Client: The target is a rhodanese-related sulfurtransferase from Gammaproteobacteria: MIRELLVTEFDLSRDATIWDVRDAKSYAEGHLKGAVNRPIDGLSAEVLAAVPSGEPVYVLCGGGTKAPRAAALLDGFDAGREVVVLTGGTRKAKAEGLPIETGA

The starting nanobody, numbered sequentially, is: QVQLQESGGGLVQPGGSLRLSCAASGGTDNSFFLSWVRQAPGEGREWVSSIWISFDLAFYADSVKGRFTIARDNVKNTLYLLMDSLKSDDTAVYYCAKQGSSIHLEAPLHWGQGTQVTVSS

This is the structural model for those sequences.
């Protein structure tokens, strides 16, 4: 199941699974605090199955279409999994002053 | 209430082209998928293509990739399916559908009445 949520409306204080689906270079240059790098080309049913059952997966990118493409892939692997696209992505997070980290 | 009305079906020779239209009305939700689904005689429903409205992002079944194009006219609130290089296997009733939170057929959908596409030599 797919949902949309503005990145600025996401509660960063929660312990949540947040995947940044950009390449490793873009991730290292700056990413939303708490996001783990899971480049879209590396997504698989096995990678998704490692997330505990019943836990939603939040996906973001720079703010283009990579995150919705990743969400569609994940929905194809497990239609019962809630996948949430954080809209606006890293660019919106930076512009609105959300916590940004650097490095791998 | 969401209302979906398909048009543009017909009889065409193999290798021919058709454009299907779906007029959508009554809905206020912009976070839905708009889809084309087809059903051949004696077969189950087959997902053909979807557009994710918020991103204007298109998806295709492997069976139609490269031959079909889904498009949306934001001004007219109309969904299109441009079908090129038609084959006999494309013969089906084509339905416009609105999907909620998944592009898979198992989710509840709103359907149109369907439009018949027949590809025969």
């Amino acid at each position: 199941m797919i949902r949309e949520l503005l990145v600025t409306e996401f509660d960063l204080s929660r312990d949540a699974t947040i995947w940044d689906v950009r390449d490793a270079k873009s991730y290292a240059e700056g990413h939303l605090k708490g996001a783990v790098n899971r480049p879209i080309d590396g997504l698989s049913a096995e990678v998704l199955a490692a997330v505990p059952s019943g836990e939603p997966v939040y996906v973001l990118c720079g703010g283009g279409t990579k995150a919705p493409r990743a969400a569609a892939l994940l929905d194809g692997f497990d239609a019962g999994r809630e996948v949430v696209v954080l809209t606006g992505g890293t660019r919106k997070a930076k512009a609105e002053g959300l916590p940004i980290e650097t490095g791998a | 209430q969401v209302q979906l009305q398909e048009s543009g079906g017909g009889l065409v020779q193999p290798g021919g082209s058709l454009r299907l239209s779906c007029a959508a009305s009554g809905g206020t939700d912009n976070s839905f998928f708009l889809s084309w689904v087809r059903q051949a005689p004696g077969e189950g429903r087959e997902w053909v293509s979807s557009i994710w409205i918020s991103f204007d992002l298109a998806f295709y079944a492997d069976s139609v990739k490269g031959r079909f194009t889904i498009a949306r006219d934001n001004v007219k609130n109309t969904l299109y399916l441009l079908m090129d290089s038609l084959k006999s296997d494309d013969t089906a009733v084509y339905y416009c559908a609105k999907q909620g939170s998944s592009i898979h057929l198992e989710a509840p959908l709103h359907w149109g009445q369907g439009t018949q596409v027949t590809v025969s030599s």

Consultant: All structures and effects on binding discussed here are computed, not measured.

Client: The first round is L57T. The binder's Leu57 rests against the target's Thr65, Pro68 and Arg69. What happens?

Consultant: Predicted binding is much weaker, and no reliable pose emerges. Threonine is probably too short and polar to cover that stretch of helix.

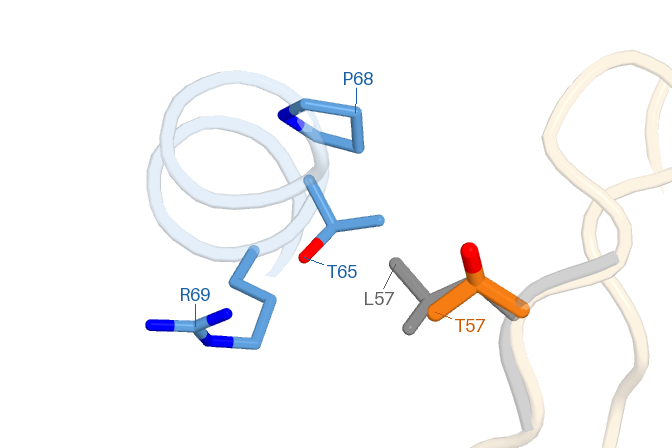
L57T beside target Thr65, Pro68 and Arg69, with the old side chain gray, the new one orange and target residues blue. These views use one predicted model apiece and draw its polar contacts as dashes; the description keeps to bonds found in a majority of the models.

Client: What about F55P, where phenylalanine touches the target's Pro68?

Consultant: The modelled interface deteriorates sharply, leaving the binder's placement uncertain. Proline removes the aromatic ring and may distort CDR2.

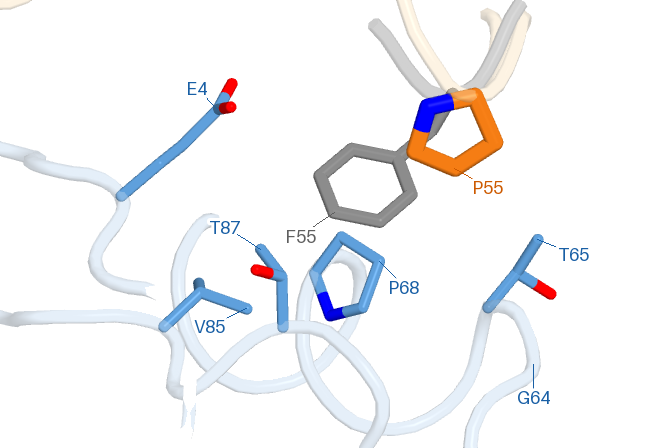
F55P laid onto the earlier pose, near target Glu4, Pro68 and Val85.

Client: Next is W52M/L57Y. Besides Leu57, this replaces Trp52, which contacts target Ile2, Glu4, Pro68, Ala71 and Val85 and hydrogen-bonds to Glu4.

Consultant: The predicted effect is negative. Met52 keeps only Pro68, and Tyr57 only target Arg69, with a hydrogen bond. The binder's Phe32 and Phe55 gain contacts, apparently too little compensation, but neither replacement can be blamed alone.

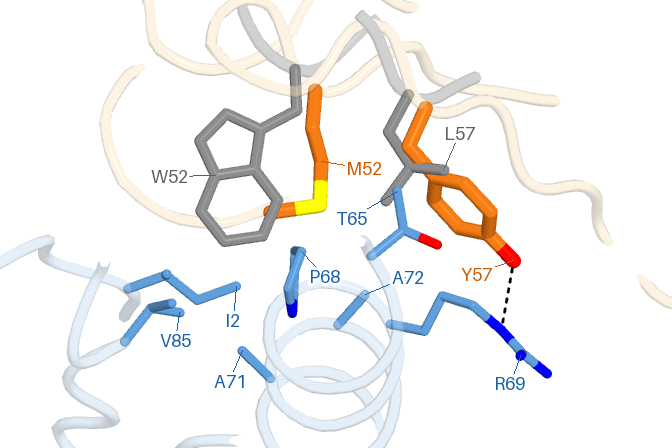
W52M/L57Y among target Ile2, Pro68, Arg69, Ala71 and Val85.

Client: And F59T? Phe59 lies against the target's Ala72.

Consultant: Predicted binding is weaker, with no dependable pose. Reaching that small alanine may take a large side chain.

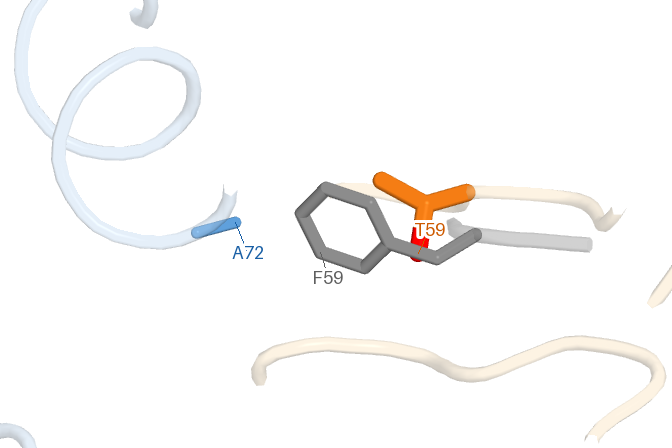
F59T beside target Ala72.

Client: H104R/P108V alters CDR3. His104 leans on the target's Asp75, while Pro108 has no lasting contact.

Consultant: The modelled interface improves greatly, making this the running best. Arg104 hydrogen-bonds to the backbone of Asp75 and reaches target Ala79, while Val108 makes no steady contact. Binder Phe32 and Phe55 also pick up target Arg3 and Val85, respectively. Arginine's reach is a plausible cause, though the replacements are not separated.

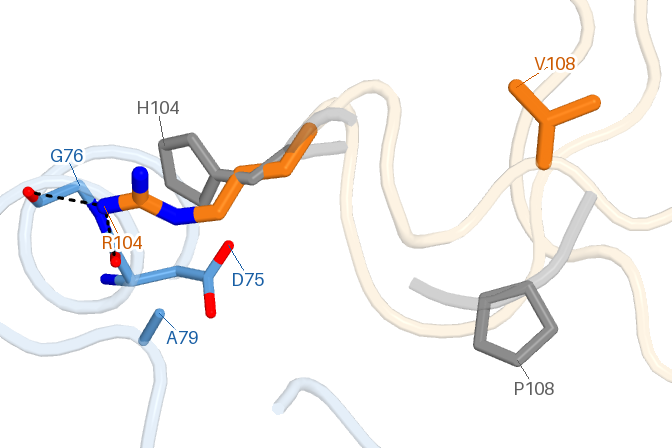
H104R/P108V with target Asp75, Gly76 and Ala79.

Client: On that background, what does F32E do? Phe32, in CDR1, touches target Arg3 and Glu4.

Consultant: It has a strongly negative predicted effect. Glu32 only grazes target Ile2. It likely gives up useful packing, and Glu4 may repel its charge.

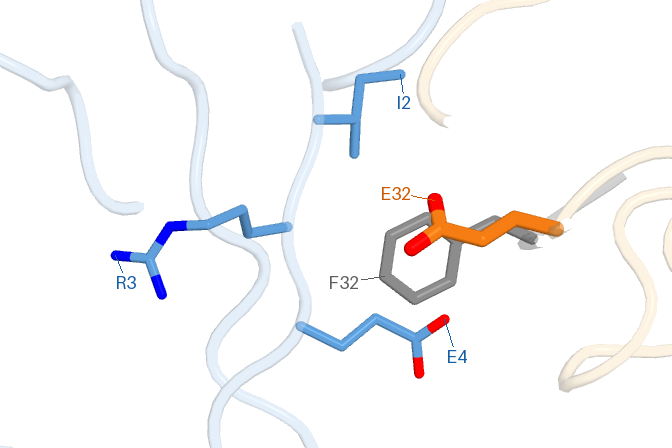
F32E near target Ile2, Arg3 and Glu4.

Client: How about F55H, now that Phe55 covers target Pro68 and Val85?

Consultant: Predicted binding is far weaker. His55 keeps Pro68 but loses Val85, and it hydrogen-bonds to target Glu4 while the binder's Trp52 stops doing so. A polar ring seems a poor match for this nonpolar patch.

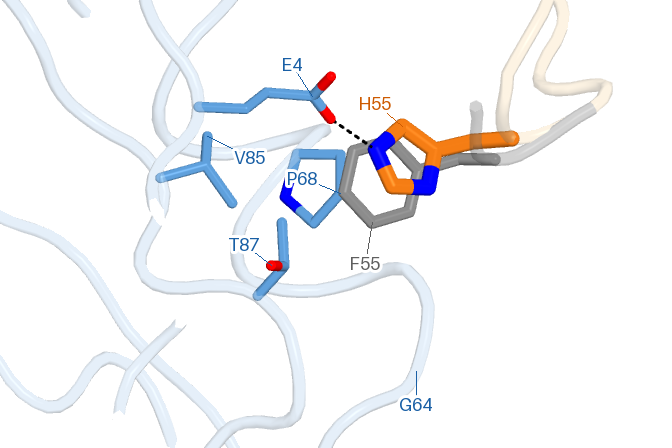
F55H near target Glu4, Pro68 and Val85.

Client: F32W enlarges the ring that meets target Arg3 and Glu4. How does it fare?

Consultant: The modelled interface deteriorates. Trp32 retains only Glu4, and binder Ser101 stops packing against target Ile2. The larger ring may fit awkwardly beside this strand.

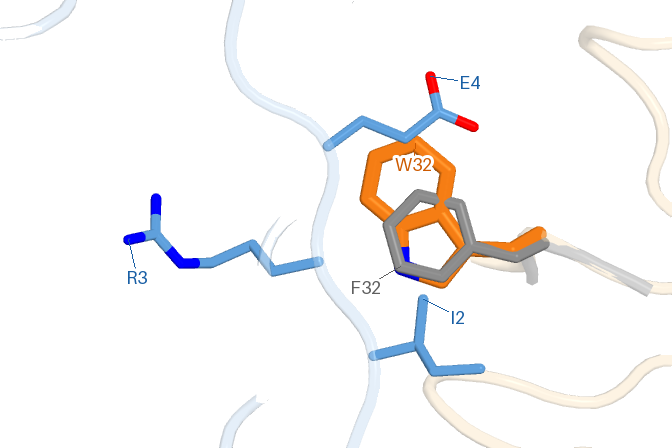
F32W beside target Ile2, Arg3 and Glu4.

Client: And F32L, replacing the same ring at target Arg3 and Glu4?

Consultant: Predicted binding is stronger, so Leu32 joins the running best. It touches target Ile2 and Glu4, suggesting that a compact aliphatic group suits the isoleucine. Binder Ser101 loses its Ile2 packing with all three replacements here, so that cannot explain their differences.

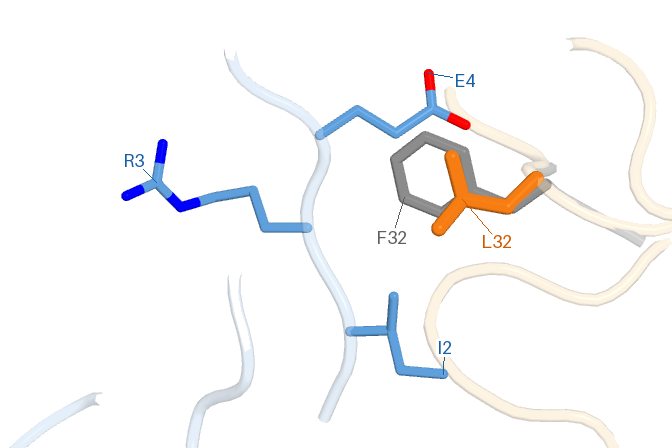
F32L with target Ile2, Arg3 and Glu4.

Client: F59Q/R104P changes the phenylalanine on target Ala72 and the arginine on target Asp75 and Ala79.

Consultant: The predicted effect is heavily negative. Gln59 scarcely reaches Ala72, and Pro104 holds no steady contact. Binder Ser102 and Ile103 gain contacts, but target Ile2 loses its packing with Leu32 and its backbone hydrogen bond with Ser101. Proline may reshape CDR3, though either replacement could contribute.

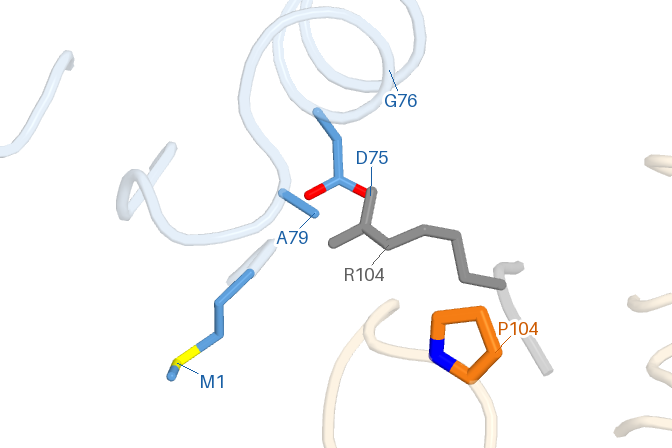
R104P with target Met1, Asp75 and Ala79.

Client: What does F55I do where the ring meets target Pro68 and Val85?

Consultant: It gives weaker predicted binding. Ile55 holds only Pro68, while binder Trp52 loses target Ala71 and Leu57 loses Pro68. Hydrophobicity alone seems insufficient without phenylalanine's shape.

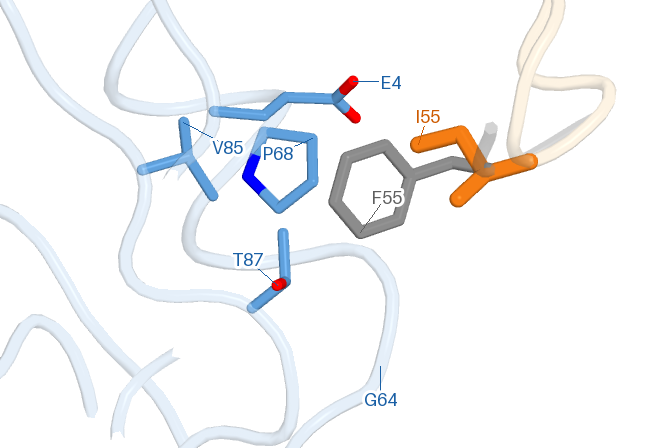
F55I near target Glu4, Pro68 and Val85.

Client: Then comes L57W, at the leucine spanning target Thr65, Pro68 and Arg69.

Consultant: Here the modelled interface deteriorates. Trp57 keeps those partners, but the binder's Phe59 loses target Ala72, perhaps crowded out by its bulkier neighbor.

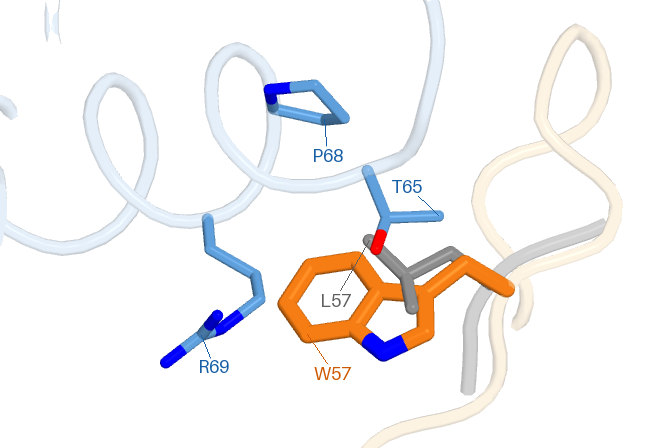
L57W against target Thr65, Pro68 and Arg69.

Client: L57D/S101N replaces that same leucine along with Ser101, which touches target Met1 and shares a backbone hydrogen bond with target Ile2.

Consultant: Predicted binding is much weaker. Asn101 preserves serine's contacts. Asp57 keeps target Thr65 and forms a salt bridge with Arg69, but leaves Pro68. Lost nonpolar packing probably outweighs the charge pair, although Asn101 may share responsibility.

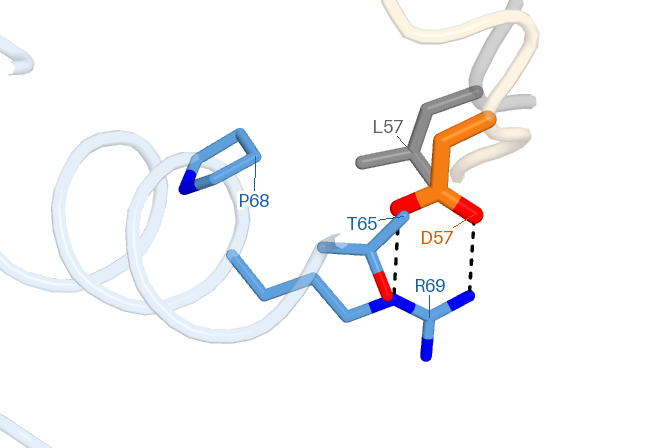
L57D beside target Thr65, Pro68 and Arg69.

Client: What about F55R, again at the ring on target Pro68 and Val85?

Consultant: The modelled interface deteriorates severely. Arg55 keeps Pro68 and forms a salt bridge with target Glu4, but loses Val85. Binder Leu32 also loses Glu4, and Trp52 loses target Ala71. Again, charge pairing seems a poor trade for packing.

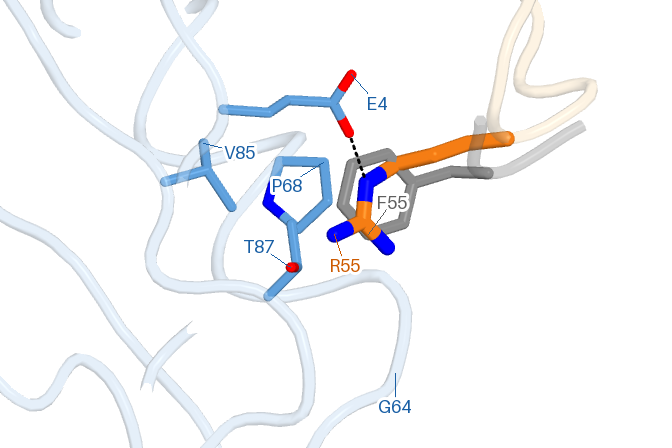
F55R near target Glu4, Pro68 and Val85.

Client: This round is Q99L/S101G. Gln99 has no stable contact, and Ser101 engages target Met1 and Ile2.

Consultant: The predicted effect is roughly neutral, so neither is carried forward. Leu99 has no stable contact either. Gly101 loses Met1 but keeps the backbone bond to Ile2, which needs no side chain and may be what matters here.

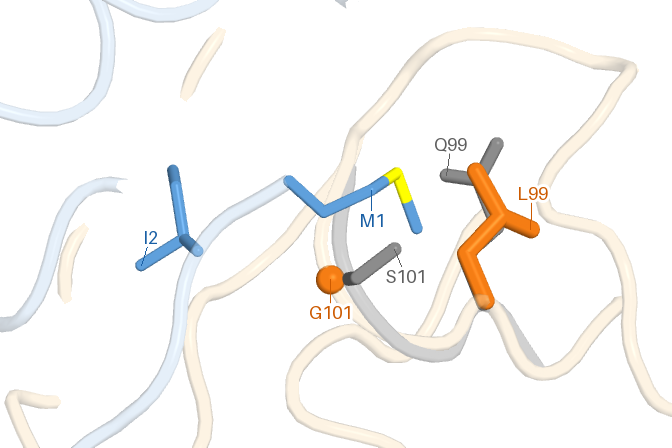
Q99L/S101G with target Met1 and Ile2.

Client: And S54G? Ser54 hydrogen-bonds to the target's Glu4.

Consultant: Predicted binding is essentially unchanged, and serine stays. Gly54 merely brushes Glu4, so the bond appears dispensable, perhaps because water can substitute.

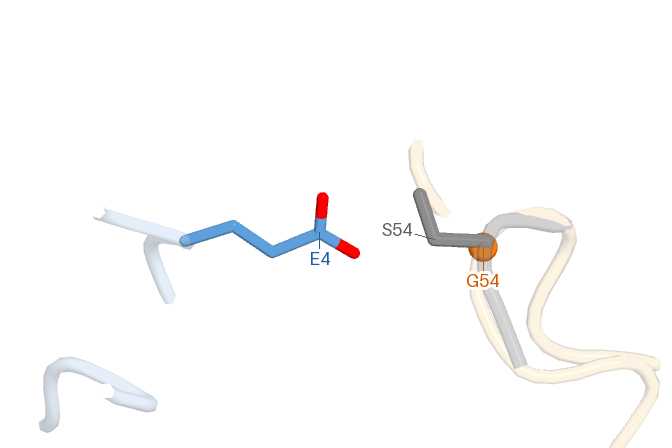
S54G beside target Glu4.

Client: What of I103M, where isoleucine makes no consistent target contact?

Consultant: The modelled interface improves, and this becomes the running best. Met103 only skims target Ala72 and Asp75, while binder Ser102 loses its hydrogen bond to Asp75. These contacts do not explain the gain.

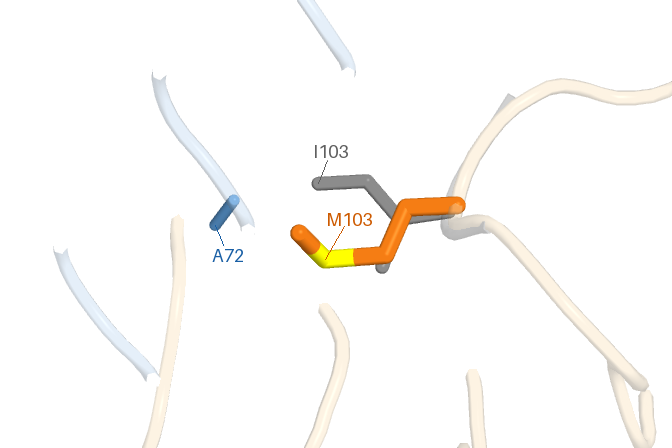
I103M near target Ala72.

Client: How does F59D fare, replacing the ring on target Ala72?

Consultant: Its predicted effect is negative. Asp59 makes no lasting contact, probably being too short and polar to pack against alanine.

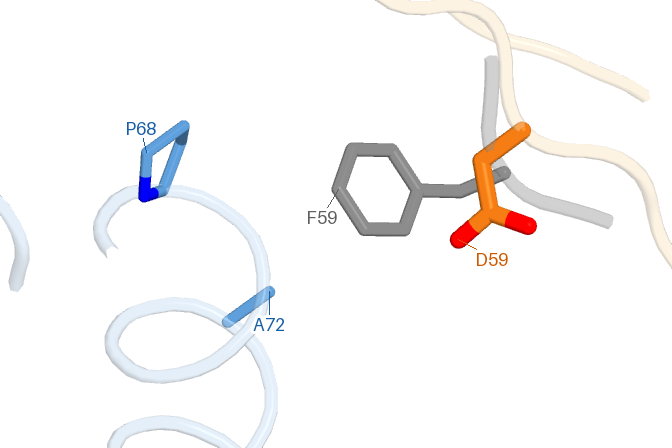
F59D with target Pro68 and Ala72.

Client: Which design comes out best overall?

Consultant: The one carrying F32L/I103M/H104R/P108V, with a confidently modelled interface and much stronger predicted binding than the start: QVQLQESGGGLVQPGGSLRLSCAASGGTDNSLFLSWVRQAPGEGREWVSSIWISFDLAFYADSVKGRFTIARDNVKNTLYLLMDSLKSDDTAVYYCAKQGSSMRLEAVLHWGQGTQVTVSS

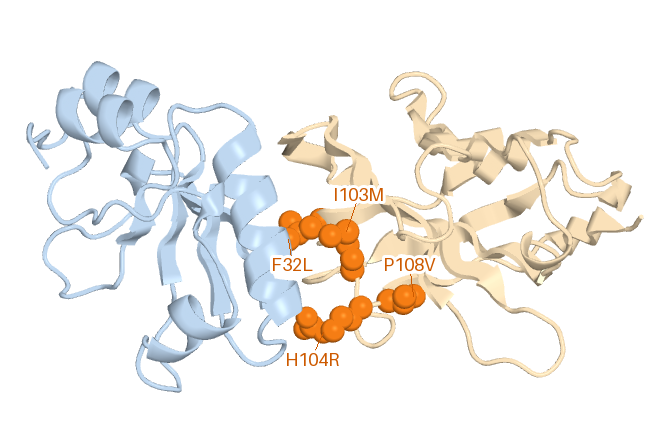
The whole final complex, with the target pale blue, the binder pale orange and side chains that differ from the start as orange spheres.

Client: So what does this target want from a binder?

Consultant: The predictions favor a nonpolar CDR2 core with well-matched shapes. Trp52 spans target Ile2, Pro68, Ala71 and Val85 while hydrogen-bonding to Glu4. Phe55 covers target Pro68 and Val85, Leu57 fits target Thr65, Pro68 and Arg69, and Phe59 reaches target Ala72.

Around that core, they favor a compact leucine at 32 and a backbone hydrogen bond from 101, both meeting target Ile2. Arg104, introduced together with Val108, ends up salt-bridged to target Asp75 and hydrogen-bonded to the backbone of Asp75 and Ala79. Methionine is preferred at 103 for unclear reasons, while 54, 99 and 101 tolerate some change.

They argue against short or polar residues at 55, 57 and 59, tryptophan at 32 or 57, glutamate at 32, and probably proline at contact positions. In the core, avoid giving up nonpolar packing to gain a hydrogen bond or salt bridge.